# Mutating an antibody Fv against a VapC family toxin

The target was a type II toxin-antitoxin system VapC family toxin from Puniceicoccales, possibly a single domain of it.

Target sequence: MGGLRYLLDTSVYSQRLRRKPHPGVVQRWSEAGDASFAISIICEAEVLYGLEKKGTDRLWAEYRGFLQNKLVVLPLDRKVIEIYAKTKAEMQSNGHTVGEFDLLIAVTALANQLTLATLNVRDFSKVPDLQVEDWS

Starting Fv, numbered sequentially along each chain: VH: EVQLVESGGGLVQPGGSLRLSCATSGYIPTNYYTHWVRQAPGKGLEWVASIRGDGSSINYNQRFKGRFTISLDKSKRTAYLQMNSLRAEDTAVYYCASGRHGVLHYWGQGTLVTVSS VL: DIQMTQSPSSLSASVGDRVTITCRASQSIQVMGRNLLHWYQQKPGKAPKVLISYADDLESGVPSRFSGSGSGTDFTLTISSLQPEDFATYYCQHSLNFVYTFGQGTKVEIK

Predicted starting complex, target first:
């Protein structure tokens, strides 16, 4: 595995399916390469839901050709859910909230010592100890 | 209003050193890159180096790596180009430019560096 | 290293002419369907000004007589009807992998 640097959130991961991907993502993805990236199983679930809801034949073909089985997919294992519980409790005691899927993605990055790459850095700013990189 | 102002150009002998400054204002610098681009008299544009406004990324044209160093003082909103071991072929107008996503949107007026023996 | 070659090196044209300038990259500069190729105009004694980003995206405030096309390695800048203010030198530039290489330039002169 020795080359993982980033966990991609859904905003970054889904850019590979767009006809005109965000230029910040293009620049950083091309530099780091696929071997540097992982996603959470939650991130893949969000993309699959989008494809089931509104996916065209082109989008399904692009998913199968460029995304499916191309990146490491990290599970919600015991270490991740233990960090989730501690992080959620700490955030709530400090009056902070974040969406449940975003929190699960964030703690997957924490548990695996990865930097979270996102277009929505504000959504993750309150997560303790999380390394976040703004790819916008 | 976006402004980039270069300074520090001048006449220097071969083998000498010079530090250029690029003072920036009128935009939030965090996600922007500041670039140094030079143009020798009668010649084309040549990219030298770039630095991200938060200091997290530095990139060099390999032709200048080791002789030229780009740096940033965030508190002064100023980027620098330290040029060492200067040669006659380094004579050029040095522009600073700023932009995102690989595009150089904003440019200064340039500062002339003359390296003469 | 990716080399950027413009053609022609110079040309003479009259006001109203259609002008085309080509830029060739030594290897593909297309990533994720985006062409990392940008066009600049430079007038004598002035700093360059960006005209077109990502091969075909016209920058704000740039006249619609300018357009860009191409993909992969071969790109074209077109001026549909040359105006007096368009006599300048034009540069292409790629931005692949945080390297910012310019072509050698194309000088457009009045005939």

All structures and binding effects described here were inferred by computation, and none was observed experimentally.

1. The first candidate, VH N31F with VL M32S, was predicted to bind far worse than the starting design. VH Asn31 had hydrogen-bonded to target Asp134, while VL Met32 had nestled against target Arg16, Pro21, Val26 and Trp29. Phenylalanine cannot make that bond, and serine offers little to such a greasy patch. Either loss may have mattered, but the candidate could not be placed reliably on the target.

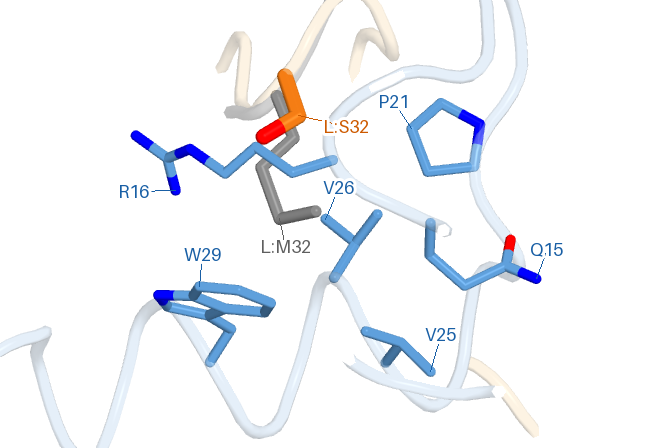
VL M32S, laid onto the earlier pose near target Pro21, Val26 and Trp29, with the old side chain gray, the new one orange and target residues blue. Throughout, dashed lines are the polar contacts of just the one model drawn; only those that persist from model to model count as bonds in the text.

2. Combining VH N31L with VL R34Y and D56L made predicted binding much weaker. VL Arg34 had lain along target Lys20, Pro21 and Val26, hydrogen-bonding to the Pro21 backbone. VL Asp56 had only grazed target Lys20, and leucine at VH 31 ruled out the side-chain bond to target Asp134. With no dependable model of the complex, the lost polar groups were only a possible explanation.

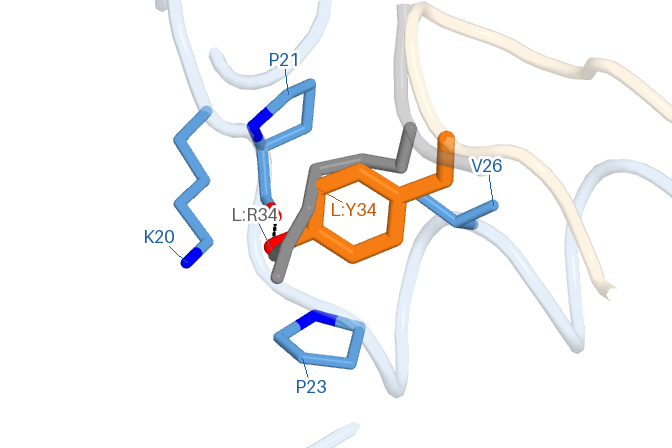
VL R34Y beside target Lys20, Pro21, Pro23 and Val26.

3. VH Y33L plus VL M32I was predicted to be advantageous and became the running best. Neither residue at VH 33 made lasting contact. VL Ile32 covered the same target patch as methionine, which its stiffer, branched side chain may have suited. Nearby, VL Val31 reached target Trp29, VL Tyr54 reached target Val26, and VL Asp56 formed a salt bridge with target Lys20, although VH Asn31 let go of target Asp134. Neither mutation could be credited alone.

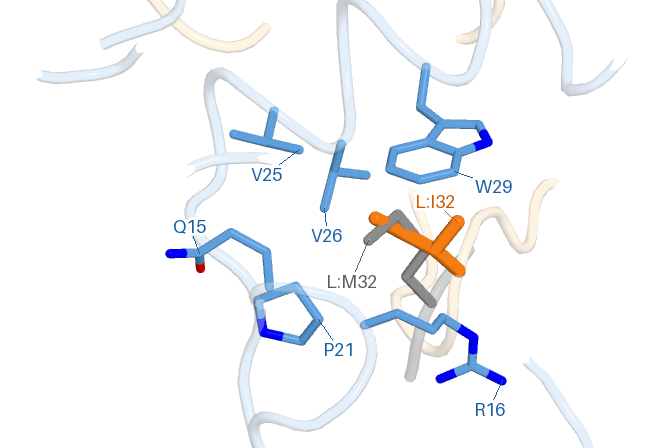
VL M32I among target Arg16, Pro21, Val26 and Trp29.

4. Predicted binding was stronger again with VH G102L, VH H105Q and VL F98M, all carried forward. VH Gly102 had scarcely reached target Gln27, whereas leucine supplied a side chain to rest on it. VL Met98 took over phenylalanine's contact with target Glu31, and VH 105 stayed off the interface. VH Arg52 gained a salt bridge to target Glu31, and hydrogen bonds linked VH Arg100 to the target Ser136 backbone and the VH His101 backbone to target Gln27. These gains apparently outweighed lost VL contacts with target Val26 and Gln27.

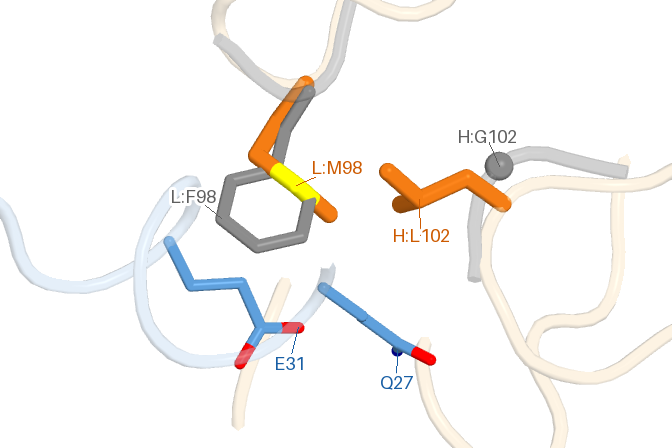
VL F98M and VH G102L near target Gln27 and Glu31, with the old binder laid onto the new pose.

5. VL R34I together with VL D57Q was predicted to be severely damaging, and no credible pose emerged. Isoleucine could not reproduce the hydrogen bond from VL Arg34 to the target Pro21 backbone. Neutral glutamine could not replace the salt bridge between VL Asp57 and target Lys20. Both mutations thus plausibly loosened the hold on the same target loop.

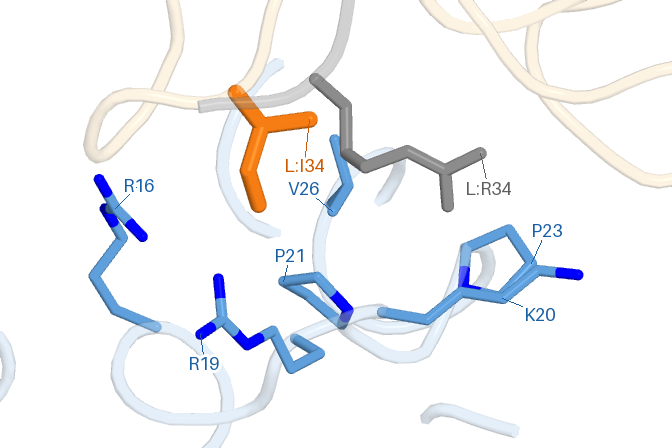
VL R34I near target Lys20, Pro21, Pro23 and Val26.

6. The candidate carrying VH L102R and VL I32T was predicted to bind much worse than the running best. VH Leu102 had leaned on target Gln27, and VL Ile32 on target Arg16, Pro21, Val26 and Trp29. The new complex was too uncertain to inspect. Still, threonine echoed the earlier serine in suggesting that VL 32 needed a hydrophobic side chain, though the added VH charge could also have hurt.

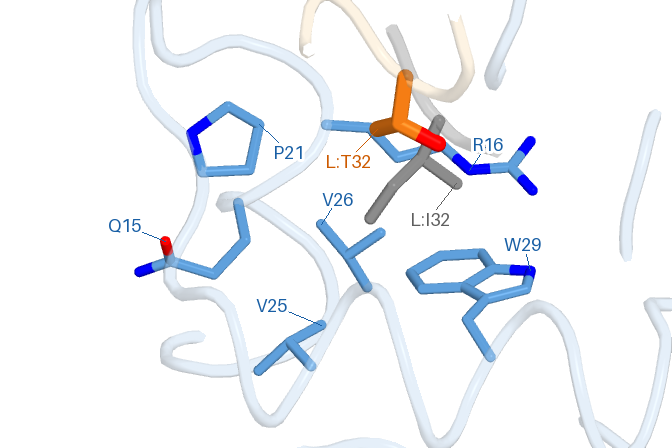
VL I32T facing target Arg16, Pro21, Val26 and Trp29.

7. With VH L33W and VL Y54F, predicted binding was weaker. VH Trp33 touched and hydrogen-bonded to target Glu31, which leucine had not done, and VL Phe54 stayed on target Pro23 as tyrosine had. VL Val31 lost touch with target Ser30. These contacts did not clearly explain the decline.

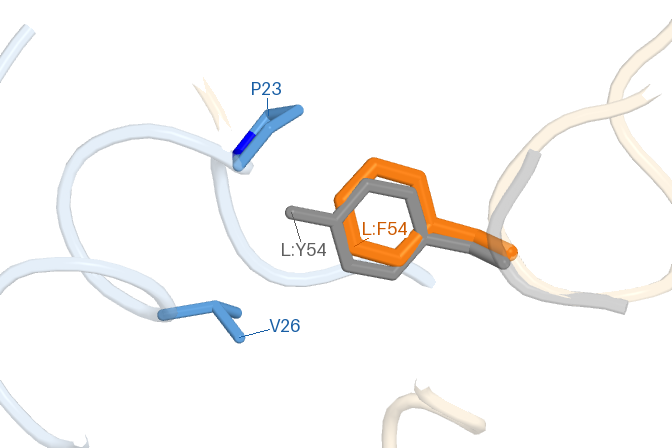
VL Y54F next to target Pro23 and Val26.

8. VH N31D and VL Y54L were predicted to be tolerated, with about the same binding, so the running best stood. VH Asn31, by now hydrogen-bonded to target Arg28, became an aspartate that formed a salt bridge there. VL Leu54 kept the contact with target Pro23, suggesting that an aromatic ring was not essential, and VL Ile32 also reached target Val25.

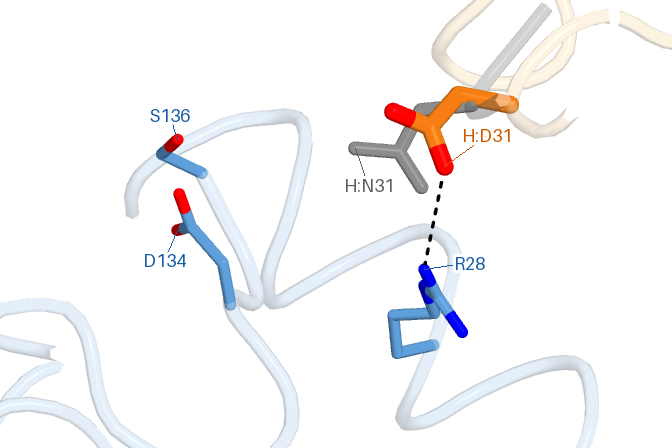
VH N31D near target Arg28, Asp134 and Ser136.

9. Pairing VL R34Y with VL M98W was predicted to be highly damaging, and left the binding geometry unresolved. Tyrosine again displaced the arginine that gripped target Lys20, Pro21 and Val26, while tryptophan replaced a flexible methionine against target Glu31. Either rigid ring might have crowded its site.

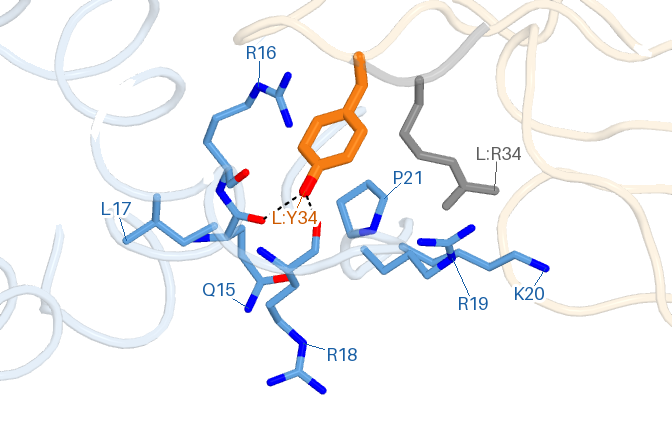
VL R34Y alongside target Arg19, Lys20 and Pro21.

10. Predicted binding became far weaker with VH S57R, VH H101Y and VL D56Q. VH Arg57 made a salt bridge to target Glu31, which serine had hardly reached, but VH Arg52 lost its own, as though the arginines competed. VH Tyr101 kept histidine's contacts and added target Ser136. VL Gln56 gave up the salt bridge to target Lys20, and VL Val31 left target Val26. The broken charge pairs were plausible causes.

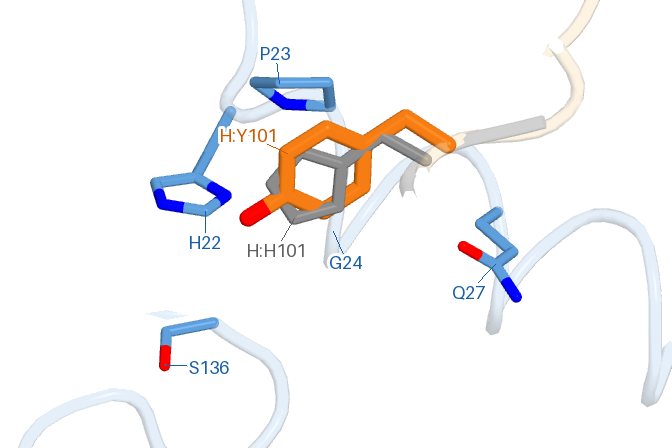
VH H101Y near target Pro23, Gly24, Gln27 and Ser136.

11. VH N31S with VH L33Y, which restored the original tyrosine, was predicted to bind far worse. VH Ser31 lost asparagine's hydrogen bond to target Arg28 and merely brushed target Gln27. VH Tyr33 touched and hydrogen-bonded to target Glu31, and the VH Leu102 backbone bonded to target Gln27, but the VH Arg52 salt bridge disappeared. As with tryptophan, an aromatic at VH 33 gained contacts in a candidate that fared worse.

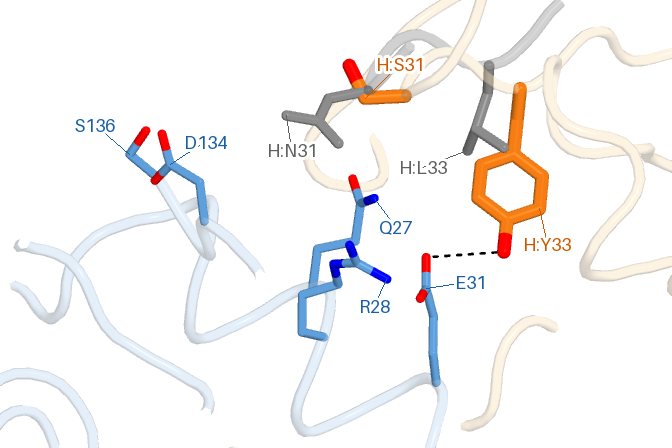
VH N31S and L33Y near target Gln27, Arg28 and Glu31.

12. The candidate with VL V31L and R34A was predicted to bind better and took over as the running best. VL Leu31 kept target Trp29 and Ser30 but left Val26. VL Ala34 retained target Pro21 and Val26 without arginine's Lys20 contact or hydrogen bond, so that bond was dispensable here. VL Leu36 returned to target Val26, VH Arg52 pressed against target Glu31, and the VH Asn31 backbone bonded to target Gln27. Alanine may have allowed a closer fit than tyrosine or isoleucine, though it was never tried alone.

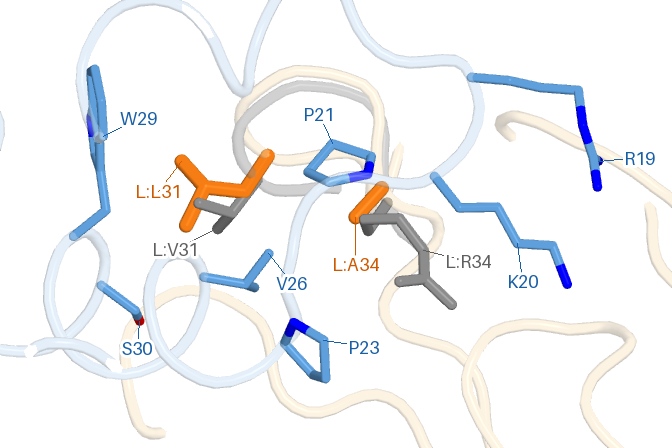
VL R34A and V31L near target Pro21, Val26, Trp29 and Ser30.

13. VH S57H and H101Y together were predicted to be advantageous, and both were kept. Where serine had been marginal, VH His57 lay against target Glu31 and hydrogen-bonded to its backbone. VH Tyr101 preserved the contacts with target Pro23 and Gly24 and the backbone bond to Gln27, while its longer side chain reached Ser136. The same tyrosine had appeared in candidate 10, suggesting that its companions caused that setback.

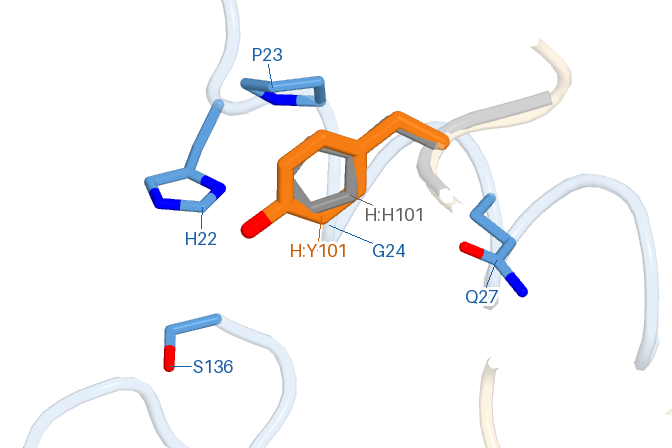
VH H101Y beside target Pro23, Gly24, Gln27 and Ser136.

14. Introducing VH H57R and Y101T left predicted binding much weaker. VH Arg57 kept histidine's contacts with target Glu31 but brought a positive charge close to target Arg5. VH Thr101 touched only target Pro23, losing Gly24, Ser136 and the backbone bond to Gln27. Charge repulsion and reduced coverage could both have contributed.

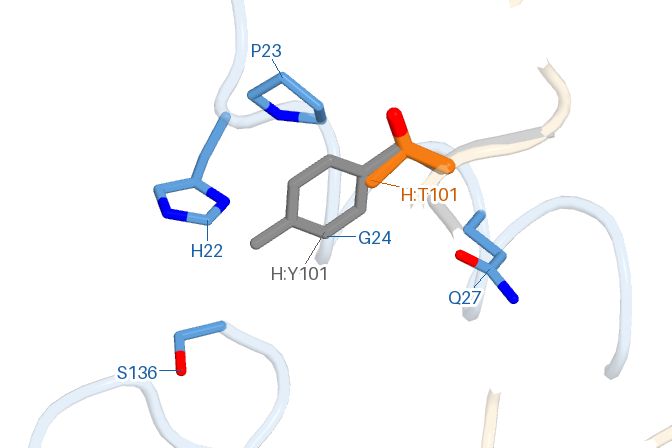
VH Y101T near target Pro23, Gly24, Gln27 and Ser136.

15. VH R100K plus VL Y54E was predicted to be very damaging, with no trustworthy placement on the target. VH Arg100 had only skimmed target Gln27, and lysine conserved its charge. The likelier cause was VL Glu54, which put a charge where tyrosine, phenylalanine and leucine had each offered target Pro23 a nonpolar surface.

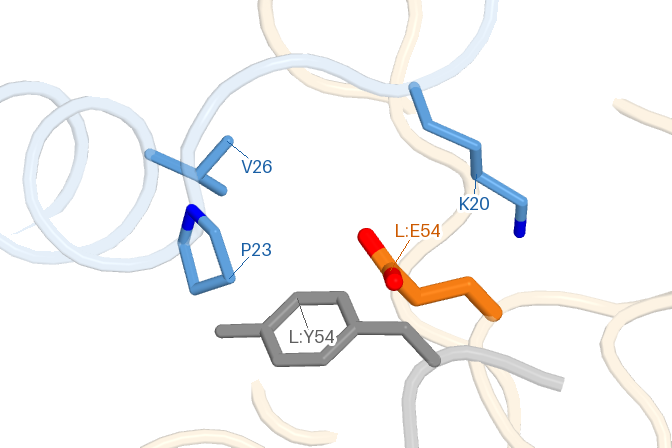
VL Y54E near target Lys20, Pro23 and Val26.

16. A candidate combining VH Y101Q with VL L36F and D56N was predicted to bind much worse. It removed the ring covering target Pro23, Gly24 and Ser136, enlarged the side chain against target Val26, and neutralized a salt-bridge partner of target Lys20. The modelled complex was too doubtful to separate these effects.

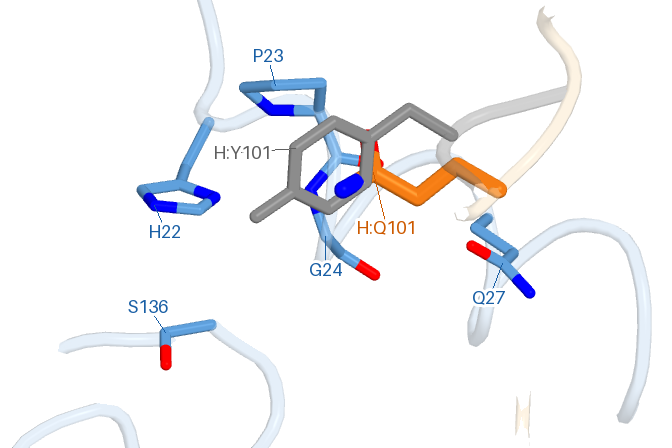
VH Y101Q laid onto the earlier pose, near target Pro23, Gly24, Gln27 and Ser136.

17. For VH R52H, VH Y101W and VL L36N, predicted binding was far weaker and the pose could not be established. VH Arg52 had sat near the like-charged target Arg28 but formed a salt bridge with Glu31, which shorter, mostly neutral histidine was unlikely to match. Tryptophan may have been too large over target Pro23 and Gly24, and asparagine too polar for target Val26.

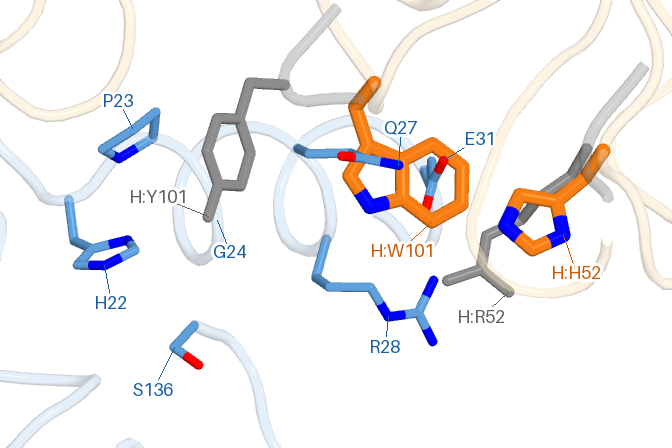
VH Y101W and R52H laid onto the earlier pose, near target Pro23, Gly24, Arg28 and Glu31.

Candidate 13 was the best overall, with a confidently modelled interface and far stronger predicted binding than the start. It carried VH Y33L, S57H, H101Y, G102L and H105Q, and VL V31L, M32I, R34A and F98M.

Final sequence: VH: EVQLVESGGGLVQPGGSLRLSCATSGYIPTNYLTHWVRQAPGKGLEWVASIRGDGSHINYNQRFKGRFTISLDKSKRTAYLQMNSLRAEDTAVYYCASGRYLVLQYWGQGTLVTVSS VL: DIQMTQSPSSLSASVGDRVTITCRASQSIQLIGANLLHWYQQKPGKAPKVLISYADDLESGVPSRFSGSGSGTDFTLTISSLQPEDFATYYCQHSLNMVYTFGQGTKVEIK

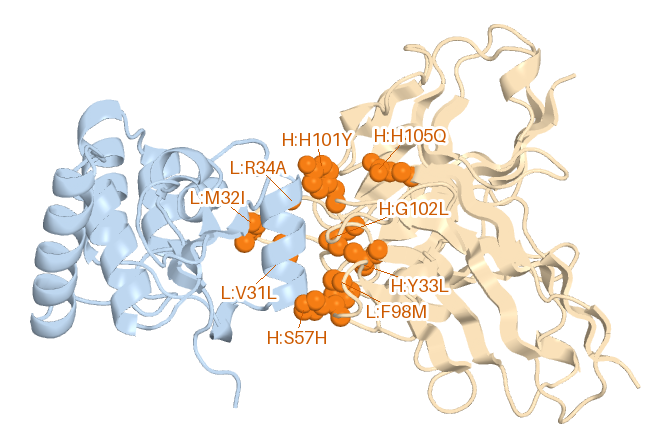
The final complex, with the target pale blue, the binder pale orange and side chains that differ from the start as orange spheres.

Since mutations always came in groups, preferences at single positions remained inferences. The predictions favored a binder covering the target's Pro23 to Glu31 helix and the loop just before it. The target surface formed by Pro21, Val26 and Trp29 suited aliphatic side chains: leucine at VL 31 and 36, isoleucine at VL 32, and a small alanine at VL 34. Target Pro23 accepted tyrosine or leucine at VL 54 and, together with Gly24 and Ser136, suited tyrosine at VH 101. Target Gln27 took leucine at VH 102 and backbone hydrogen bonds from VH 31 and 101.

At either end of this surface, the predictions favored complementary charge. VL Asp56 and Asp57 paired with target Lys20, while VH Arg52 paired with target Glu31, supported by VH His57 and VL Met98. They disfavored candidates that neutralized those salt bridges, put polar residues at VL 32 or 36, or placed glutamate at VL 54. Tyrosine or isoleucine at VL 34, arginine at VH 57, and a switch from leucine to an aromatic at VH 33 also accompanied weaker predicted binding, in the last two cases despite contacts with target Glu31.